# Minibinder substitutions against ribosomal protein bS16

The target is bacterial bS16, a protein of the small ribosomal subunit. Its site for this 87-residue minibinder spans strands, loops and the start of a helix, and faces the binder's second and third helices.

Target sequence: MVKIRLMRMGRVHYPLYRIVAVDSRVKRNGKYIALIGHLNPALKENKCKLDETVALDWLNKGAIPTDTVRSLFSESGLWKKFIESKNKKETSPKK

Starting binder sequence: SEEIRALLNVFIAVLNQIIDVAEEFIREGPSAKKELKLKTILLIARNTKDDVLELIEEGGEEYLTEEALELARSLINAYRMLRDYAQ

Predicted structure:
Amino acid sequence: MVKIRLMRMGRVHYPLYRIVAVDSRVKRNGKYIALIGHLNPALKENKCKLDETVALDWLNKGAIPTDTVRSLFSESGLWKKFIESKNKKETSPKK
Amino acid sequence: SEEIRALLNVFIAVLNQIIDVAEEFIREGPSAKKELKLKTILLIARNTKDDVLELIEEGGEEYLTEEALELARSLINAYRMLRDYAQ
């Protein structure tokens, strides 16, 4: 099962994260399948930088974000884009 | 492994307290700088909680001690940041 989680990169005083796709069955040893984005929570603006194409591709493949990552996706508007892309497949024509 | 799982449940209880206290500070309406620091603490604590819950649910016996130590360090980091904020 593929999950999307945060991976800590920074020093104690400067917590930095990568947003990564991982296989949940593999020991946490710093390896990941794909890089999806970066997070610097200390920034007031632009704290989360996502490669939206890569993120949407993994979400469409069934990757499950952790609660923390899902909150980040919601704040950035990516989660809305993901839901809309699924609804587009089911949407009837105009009237 | 009973002992390690009991320890991981203690981690959850401590992380919940860190989250609750940080959320109470946010409800007091701190300055933008202080609010940003509290949100950083919340992100670390919530992400650590996600990882602890995953370890409780899916953790194999072979790696529990090593992973628990890493999670303990992350918990201590969040606690220390909250303590420093409250001074």

The structures and binding effects described here are model predictions, and experiments could show something different. Each mutant is made from, and compared with, the working design, meaning the best design so far. Substituted residues always belong to the binder.

## Helix 2 and the target's strands

The first mutant changes Asp51 to Gln and Glu54 to Gln in helix 2. Asp51 forms a salt bridge with target Arg28, while Glu54 pairs with target Lys3, Arg5 and Arg28. Predicted affinity decreases sharply, and no reliable complex emerges. Glutamine can hydrogen-bond but has no charge, so this basic patch probably needs an acidic partner at one or both positions.

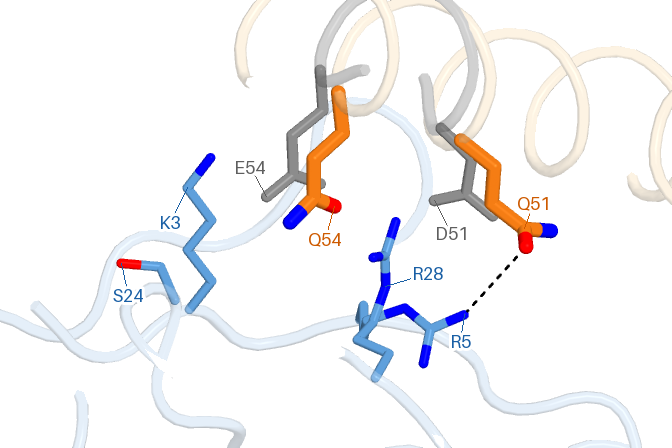
Asp51 to Gln and Glu54 to Gln near target Lys3, Arg5 and Arg28, with old side chains gray, new ones orange and target residues blue. Only one of the repeated predictions is pictured each time, with dashes for its possible hydrogen bonds; the text counts only contacts that most of the models share.

Next, Leu43 goes to Arg and Arg46 to Trp. Binder Leu43 rests against target Tyr17 and Leu39, whereas Arg46 only grazes target Thr68. The result is a large decrease in predicted affinity, with the binder's placement uncertain. A charge on a hydrophobic surface is a plausible cause, though the bulky tryptophan may contribute.

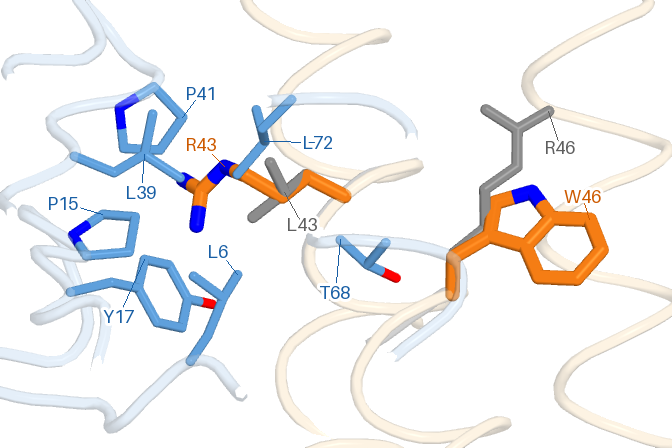
Leu43 to Arg and Arg46 to Trp, overlaid on the earlier design's pose, near target Tyr17, Leu39 and Thr68.

Asn47 to Glu is paired with Asp51 to Phe. Asn47 lies against target Leu6 and Thr68, with a backbone hydrogen bond to the latter, and Asp51 pairs with target Arg28. Predicted affinity decreases steeply, and the model cannot settle on a binding arrangement. Phenylalanine cannot supply the salt bridge, and glutamate may be poorly accommodated beside target Leu6.

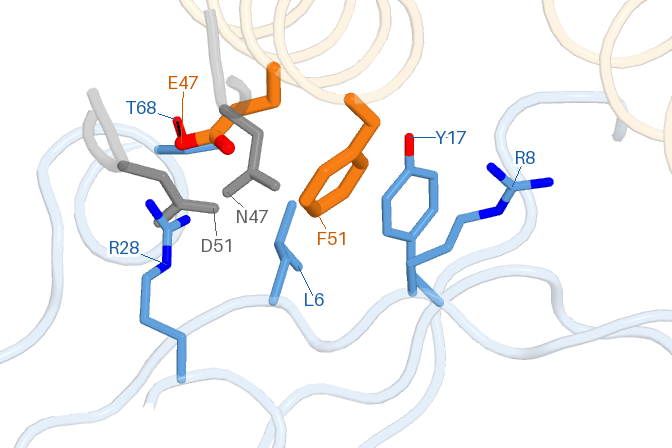
Asn47 to Glu and Asp51 to Phe, with target Leu6, Arg28 and Thr68.

Another mutant takes Glu54 to Tyr and, in helix 3, Arg80 to Val. Glu54 bridges target Lys3, Arg5 and Arg28, while Arg80 brushes target Val12. Predicted affinity decreases greatly. Tyr54 still lies against target Lys3 and hydrogen-bonds to the backbone of target Ser24, and binder Asp51 picks up target Arg5. These contacts apparently fail to compensate, perhaps because a large neutral ring suits the basic patch poorly.

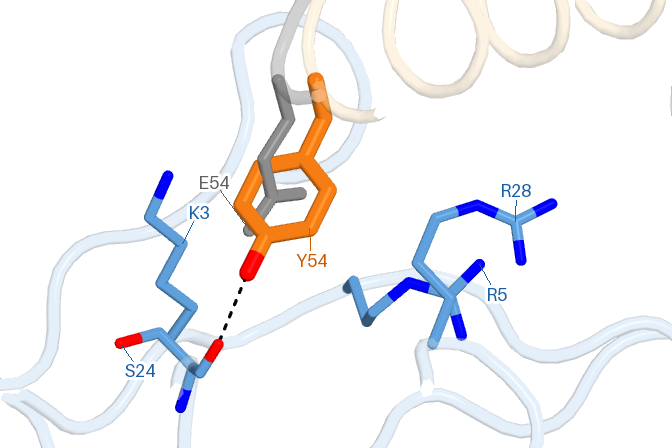
Glu54 to Tyr among target Lys3, Arg5, Ser24 and Arg28.

## Around target Arg8 and Asp67

Ile44 to Met in helix 2 accompanies Ser74 to Glu in helix 3. Ile44 touches target Pro15, and Ser74 has no consistent partner. Predicted affinity increases, making this the working design. Met44 keeps the proline contact, while Glu74 lies along target Arg8 and forms a salt bridge with it. The new charge pair is a likely contributor, although methionine could also fit better.

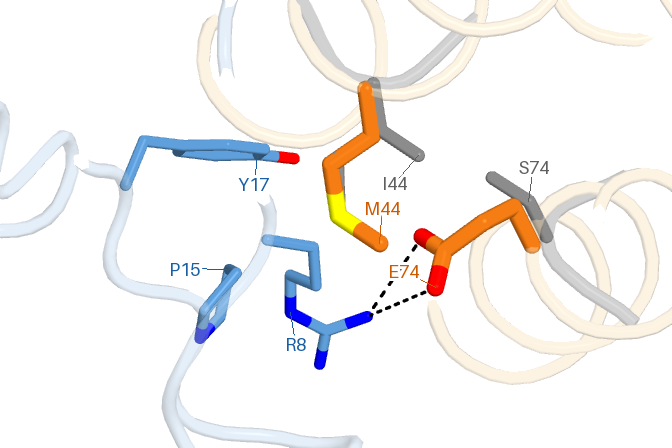
Ile44 to Met and Ser74 to Glu, with target Arg8, Pro15 and Tyr17.

The next substitutions are Leu53 to Lys in helix 2 and Asn77 to Glu in helix 3. Leu53 makes no lasting contact, and Asn77 touches target Val12. Predicted affinity increases, and both are carried forward. Lys53 pairs with target Asp67, and binder Asp50 gains a hydrogen bond to target Thr66. Glu77 takes over target Arg8 from Glu74 and hydrogen-bonds to the backbone of target His13. Matching each local charge with its opposite probably explains the gain.

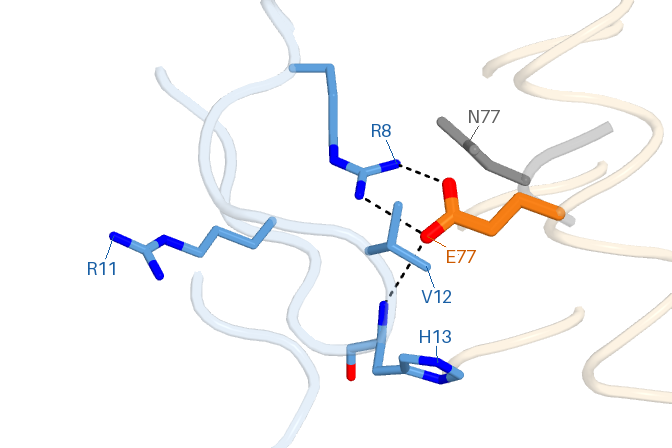
Asn77 to Glu beside target Arg8, Val12 and His13.

In helix 2, Asp50 to Ile is combined with Glu54 to Gln. Asp50 hydrogen-bonds to target Thr66 and Thr68, including the latter's backbone, but sits near the like-charged target Asp67. Glu54 pairs with target Lys3 and Arg5. There is a large decrease in predicted affinity, and no dependable bound structure. Isoleucine cannot make those side-chain hydrogen bonds, and their loss, together with the charge at 54, may outweigh any relief from repulsion.

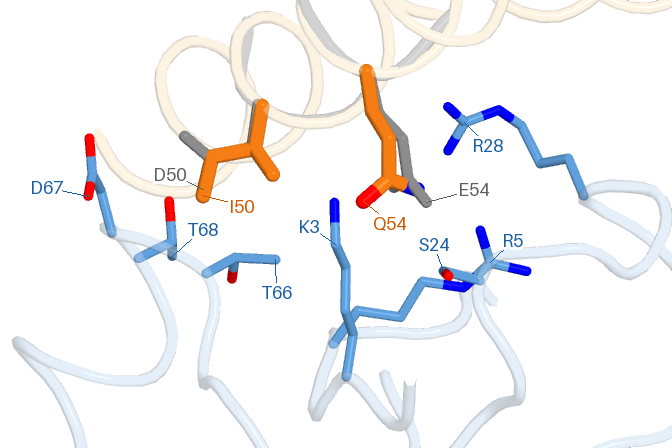
Asp50 to Ile and Glu54 to Gln, superimposed on the earlier design's pose, with target Lys3, Arg5, Thr66, Asp67 and Thr68.

Along helix 3, Glu66 goes to Lys and Glu77 to His. These glutamates pair with target Lys27 and Arg8, respectively, and Glu77 also bonds to the backbone of target His13. Predicted affinity decreases. Lys66 now faces a like charge in target Lys27, and His77 rests on target Val12. Binder Glu74 reclaims target Arg8 and helix 2 gains some packing, which may cushion the poorer charge match.

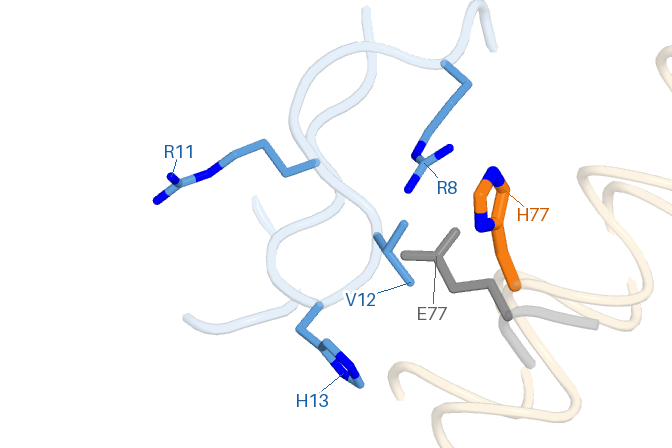
Glu77 to His near target Arg8, Val12 and His13.

## Target Lys3, His13 and the threonines

Glu54 to Asp comes with Arg80 to Glu. Glu54 pairs with target Lys3 and Arg5, while Arg80 scarcely reaches target His13. Predicted affinity increases, and this mutant becomes the working design. Asp54 retains the bridge to target Lys3, and binder Asp51 takes up target Arg5. Glu80 hydrogen-bonds to target His13, against which binder Glu77 now also rests. A closer fit to the histidine loop may be responsible, but the shorter acid at 54 could matter too.

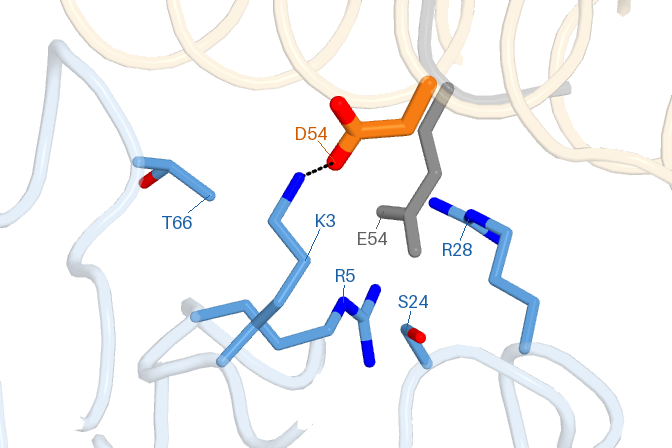
Glu54 to Asp, with target Lys3, Arg5 and Arg28.

The following mutant changes Asp50 to Glu and Glu77 to Lys. Asp50 touches target Thr66 and Asp67 and hydrogen-bonds to target Thr68, while Glu77 engages target Arg8 and His13. Predicted affinity decreases sharply. Glu50 still hydrogen-bonds to the threonine region, but Lys77 puts a positive charge beside target Arg8, even as binder Glu74 pairs with that arginine. Repulsion seems the likelier cause, although the longer side chain at 50 may also disturb the fit.

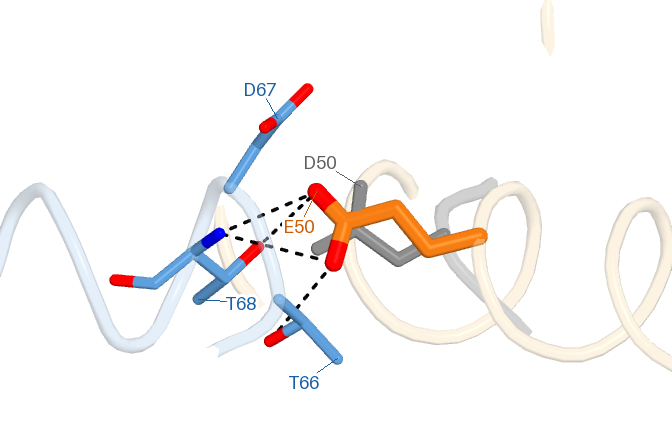
Asp50 to Glu beside target Thr66, Asp67 and Thr68.

## The target loop from Lys27 to Asn29

Tyr63 to Thr, in a binder loop, is joined by Leu71 to Ile in helix 3. Tyr63 leans on target Lys27, and Leu71 on target Arg28. Predicted affinity is essentially unchanged, so the working design stays. Ile71 preserves the arginine contact. Thr63 loses touch with the target, but binder Glu67 now meets target Lys27 and binder Glu58 hydrogen-bonds to target Ser24, possibly making up for the missing ring.

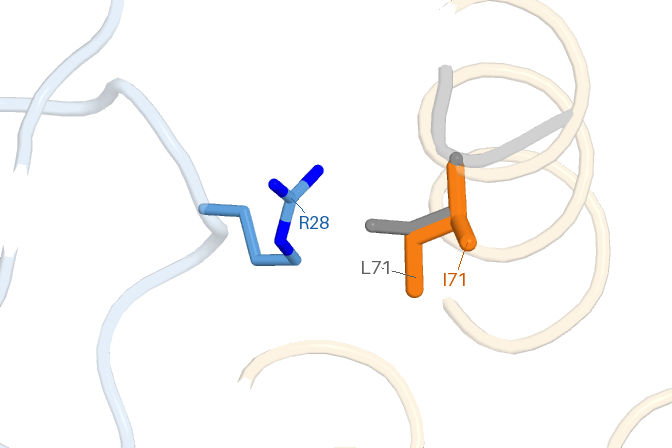
Leu71 to Ile next to target Arg28.

Next come Asp54 to Gly and Glu67 to Arg. Asp54 pairs with target Lys3, while Glu67, in helix 3, lies against target Arg28 and hydrogen-bonds to its backbone. Predicted affinity holds about level, and neither substitution is kept. Gly54 has no stable partner, and Arg67 touches target Asn29 while approaching the like-charged target Arg5. Salt bridges from binder Asp51 to target Arg28 and binder Glu66 to target Lys27 also disappear. The contacts do not explain this tolerance, but an acid at 54 appears dispensable in this setting.

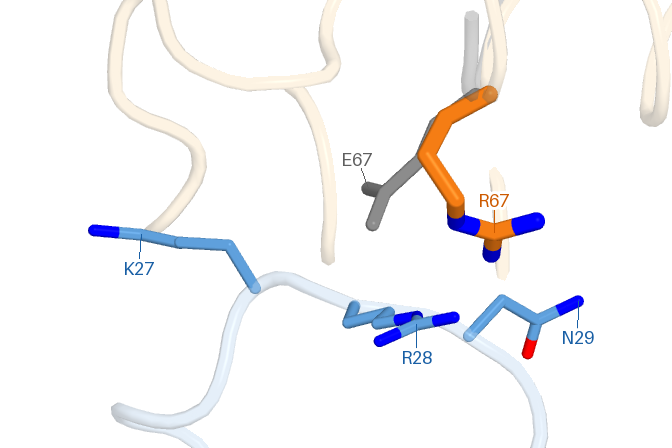
Glu67 to Arg, with target Lys27, Arg28 and Asn29.

Glu67 to Lys is then tested with Met81 to Ala, further along helix 3. Glu67 contacts target Arg28, and Met81 sits against target His13. This time predicted affinity decreases. Neither new residue holds a contact, and salt bridges from binder Asp51 to target Arg28 and binder Glu58 to target Lys3 are lost. Since the previous mutant tolerates a positive charge at 67, lost methionine packing is a reasonable suspect, though it is not tested alone.

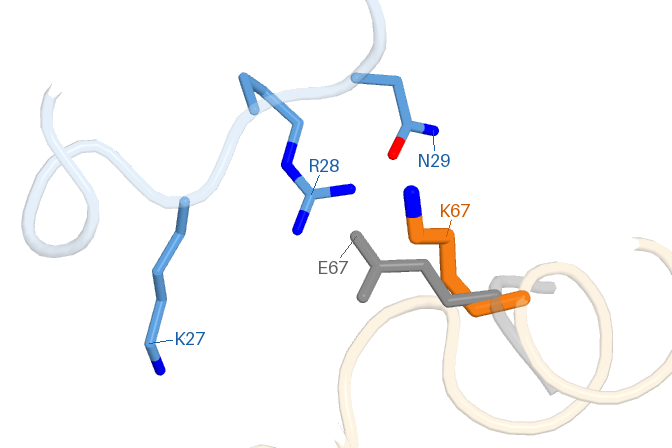
Glu67 to Lys near target Lys27, Arg28 and Asn29.

Another pairing is Asp54 to Lys with Glu70 to Thr. Asp54 bridges to target Lys3, and Glu70, in helix 3, pairs with target Arg28 and hydrogen-bonds to target Asn29. Predicted affinity decreases greatly, leaving no trustworthy model of the complex. Lysine probably brings repulsion that glycine at 54 avoids, while the short, neutral threonine cannot replace Glu70's salt bridge.

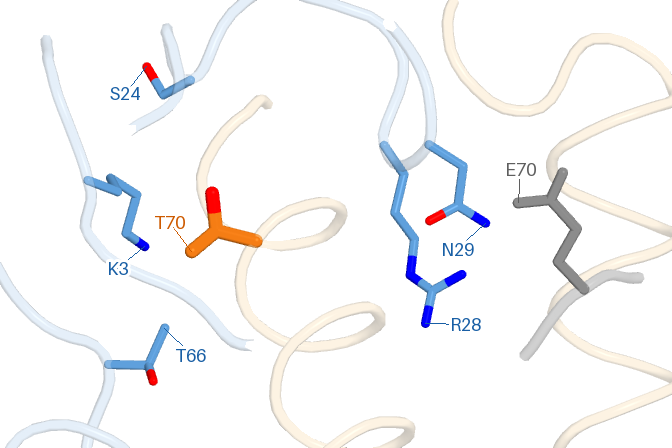
Glu70 to Thr, overlaid on the earlier design's pose, with target Arg28 and Asn29.

## The edges of the site

Asp50 to Phe is made together with Glu80 to Arg. Asp50 hydrogen-bonds to the side chain and backbone of target Thr68, and Glu80 to target His13. A large decrease in predicted affinity follows. Phe50 rests on target Thr66 and Asp67 without hydrogen bonds, Arg80 only skims the histidine, and binder Lys53 loses its bridge to target Asp67. Nonpolar contact seems a poor replacement for these polar interactions, though either substitution could dominate.

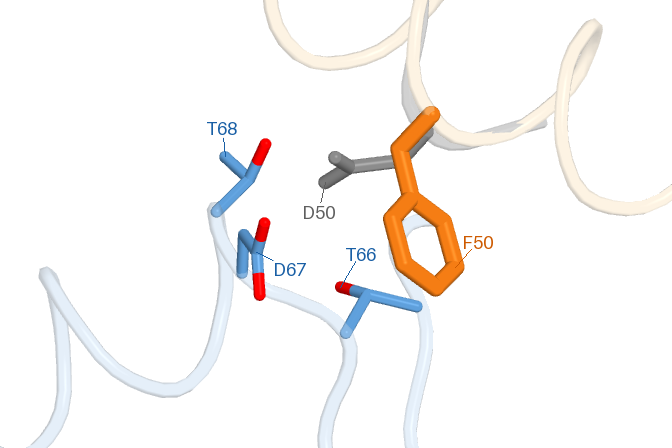
Asp50 to Phe beside target Thr66, Asp67 and Thr68.

Leu36 to Met in helix 2 is coupled with Leu71 to Trp. Leu36 nestles against target Ala42, Leu43 and Lys44, while Leu71 touches target Arg28. Predicted affinity decreases steeply. Met36 retains only target Lys44, and Trp71 has no persistent contact. Binder Glu67 and Glu74 also lose their hydrogen bond and salt bridge to target Arg28. Given that isoleucine is tolerated at 71, tryptophan may be too large, and methionine may fit its loop less well than branched leucine.

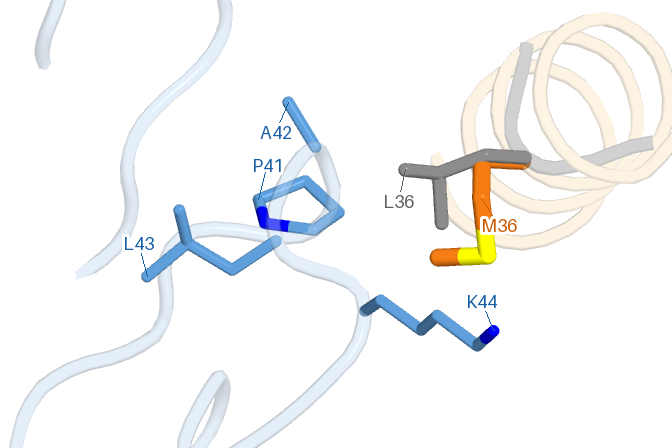
Leu36 to Met, with target Pro41, Ala42, Leu43 and Lys44.

On helix 3, Glu77 goes to Lys and Glu80 to Arg. Glu77 pairs with target Arg8, and both glutamates hydrogen-bond to target His13. Predicted affinity decreases by a wide margin. Lys77 touches target Val12 and lies near the like-charged target Arg8, Arg80 has no regular partner, and binder Met81 loses the histidine. Binder Glu74 switches from target Arg28 to Arg8. Charge reversal probably loosens this stretch of helix from the target, consistent with the other mutants that replace either glutamate.

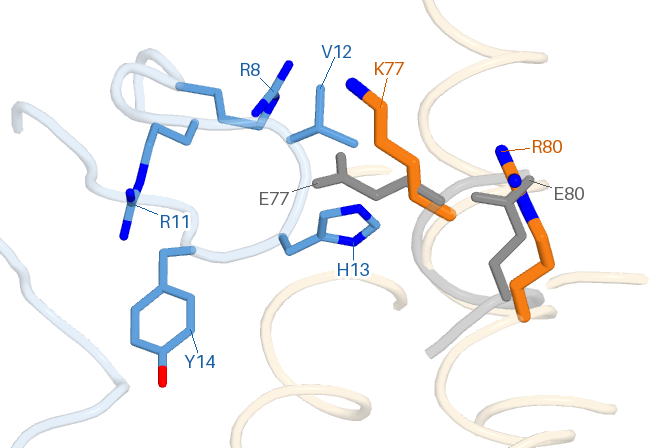
Glu77 to Lys and Glu80 to Arg near target Arg8, Val12 and His13.

## The whole interface

The best design overall carries Ile44 to Met, Leu53 to Lys, Glu54 to Asp, Ser74 to Glu, Asn77 to Glu and Arg80 to Glu. Its predicted affinity is far higher than the starting design's, and its interface is modelled with confidence.

Final binder sequence: SEEIRALLNVFIAVLNQIIDVAEEFIREGPSAKKELKLKTILLMARNTKDDVKDLIEEGGEEYLTEEALELARELIEAYEMLRDYAQ

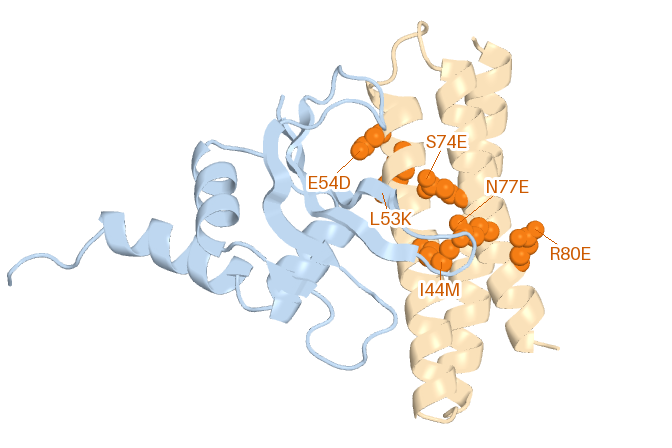
The final complex, with the target pale blue, the binder pale orange and side chains that differ from the start shown as orange spheres.

Because substitutions come in pairs, preferences at single positions remain inferences. Along helix 2, the predictions favor a largely hydrophobic strip: Leu36 against the target loop from Ala42 to Lys44, Thr40 on target Pro41, binder Leu43 on target Tyr17 and Leu39, and Met44 on target Pro15. Polar residues continue the strip, with neutral Asn47 beside target Leu6, Asp50 hydrogen-bonding to target Thr68 and positive Lys53 facing target Asp67.

Elsewhere, the predictions mostly favor acids. Binder Asp51 meets target Arg5 and Arg28, Glu66 meets target Lys27, and Glu70 and Glu74 converge on target Arg28. Glu77 pairs with target Arg8 and joins Glu80 at target His13. Leucine or isoleucine at 71 and methionine at 81 add nonpolar contact. Positions 63 and 67 appear more permissive, and 54 accepts a short acid or even glycine.

The predictions favor avoiding positive charge at binder positions 43, 54, 77 and 80, nonpolar replacements for Asp50 or Asp51, and bulky aromatic rings at 54 or 71.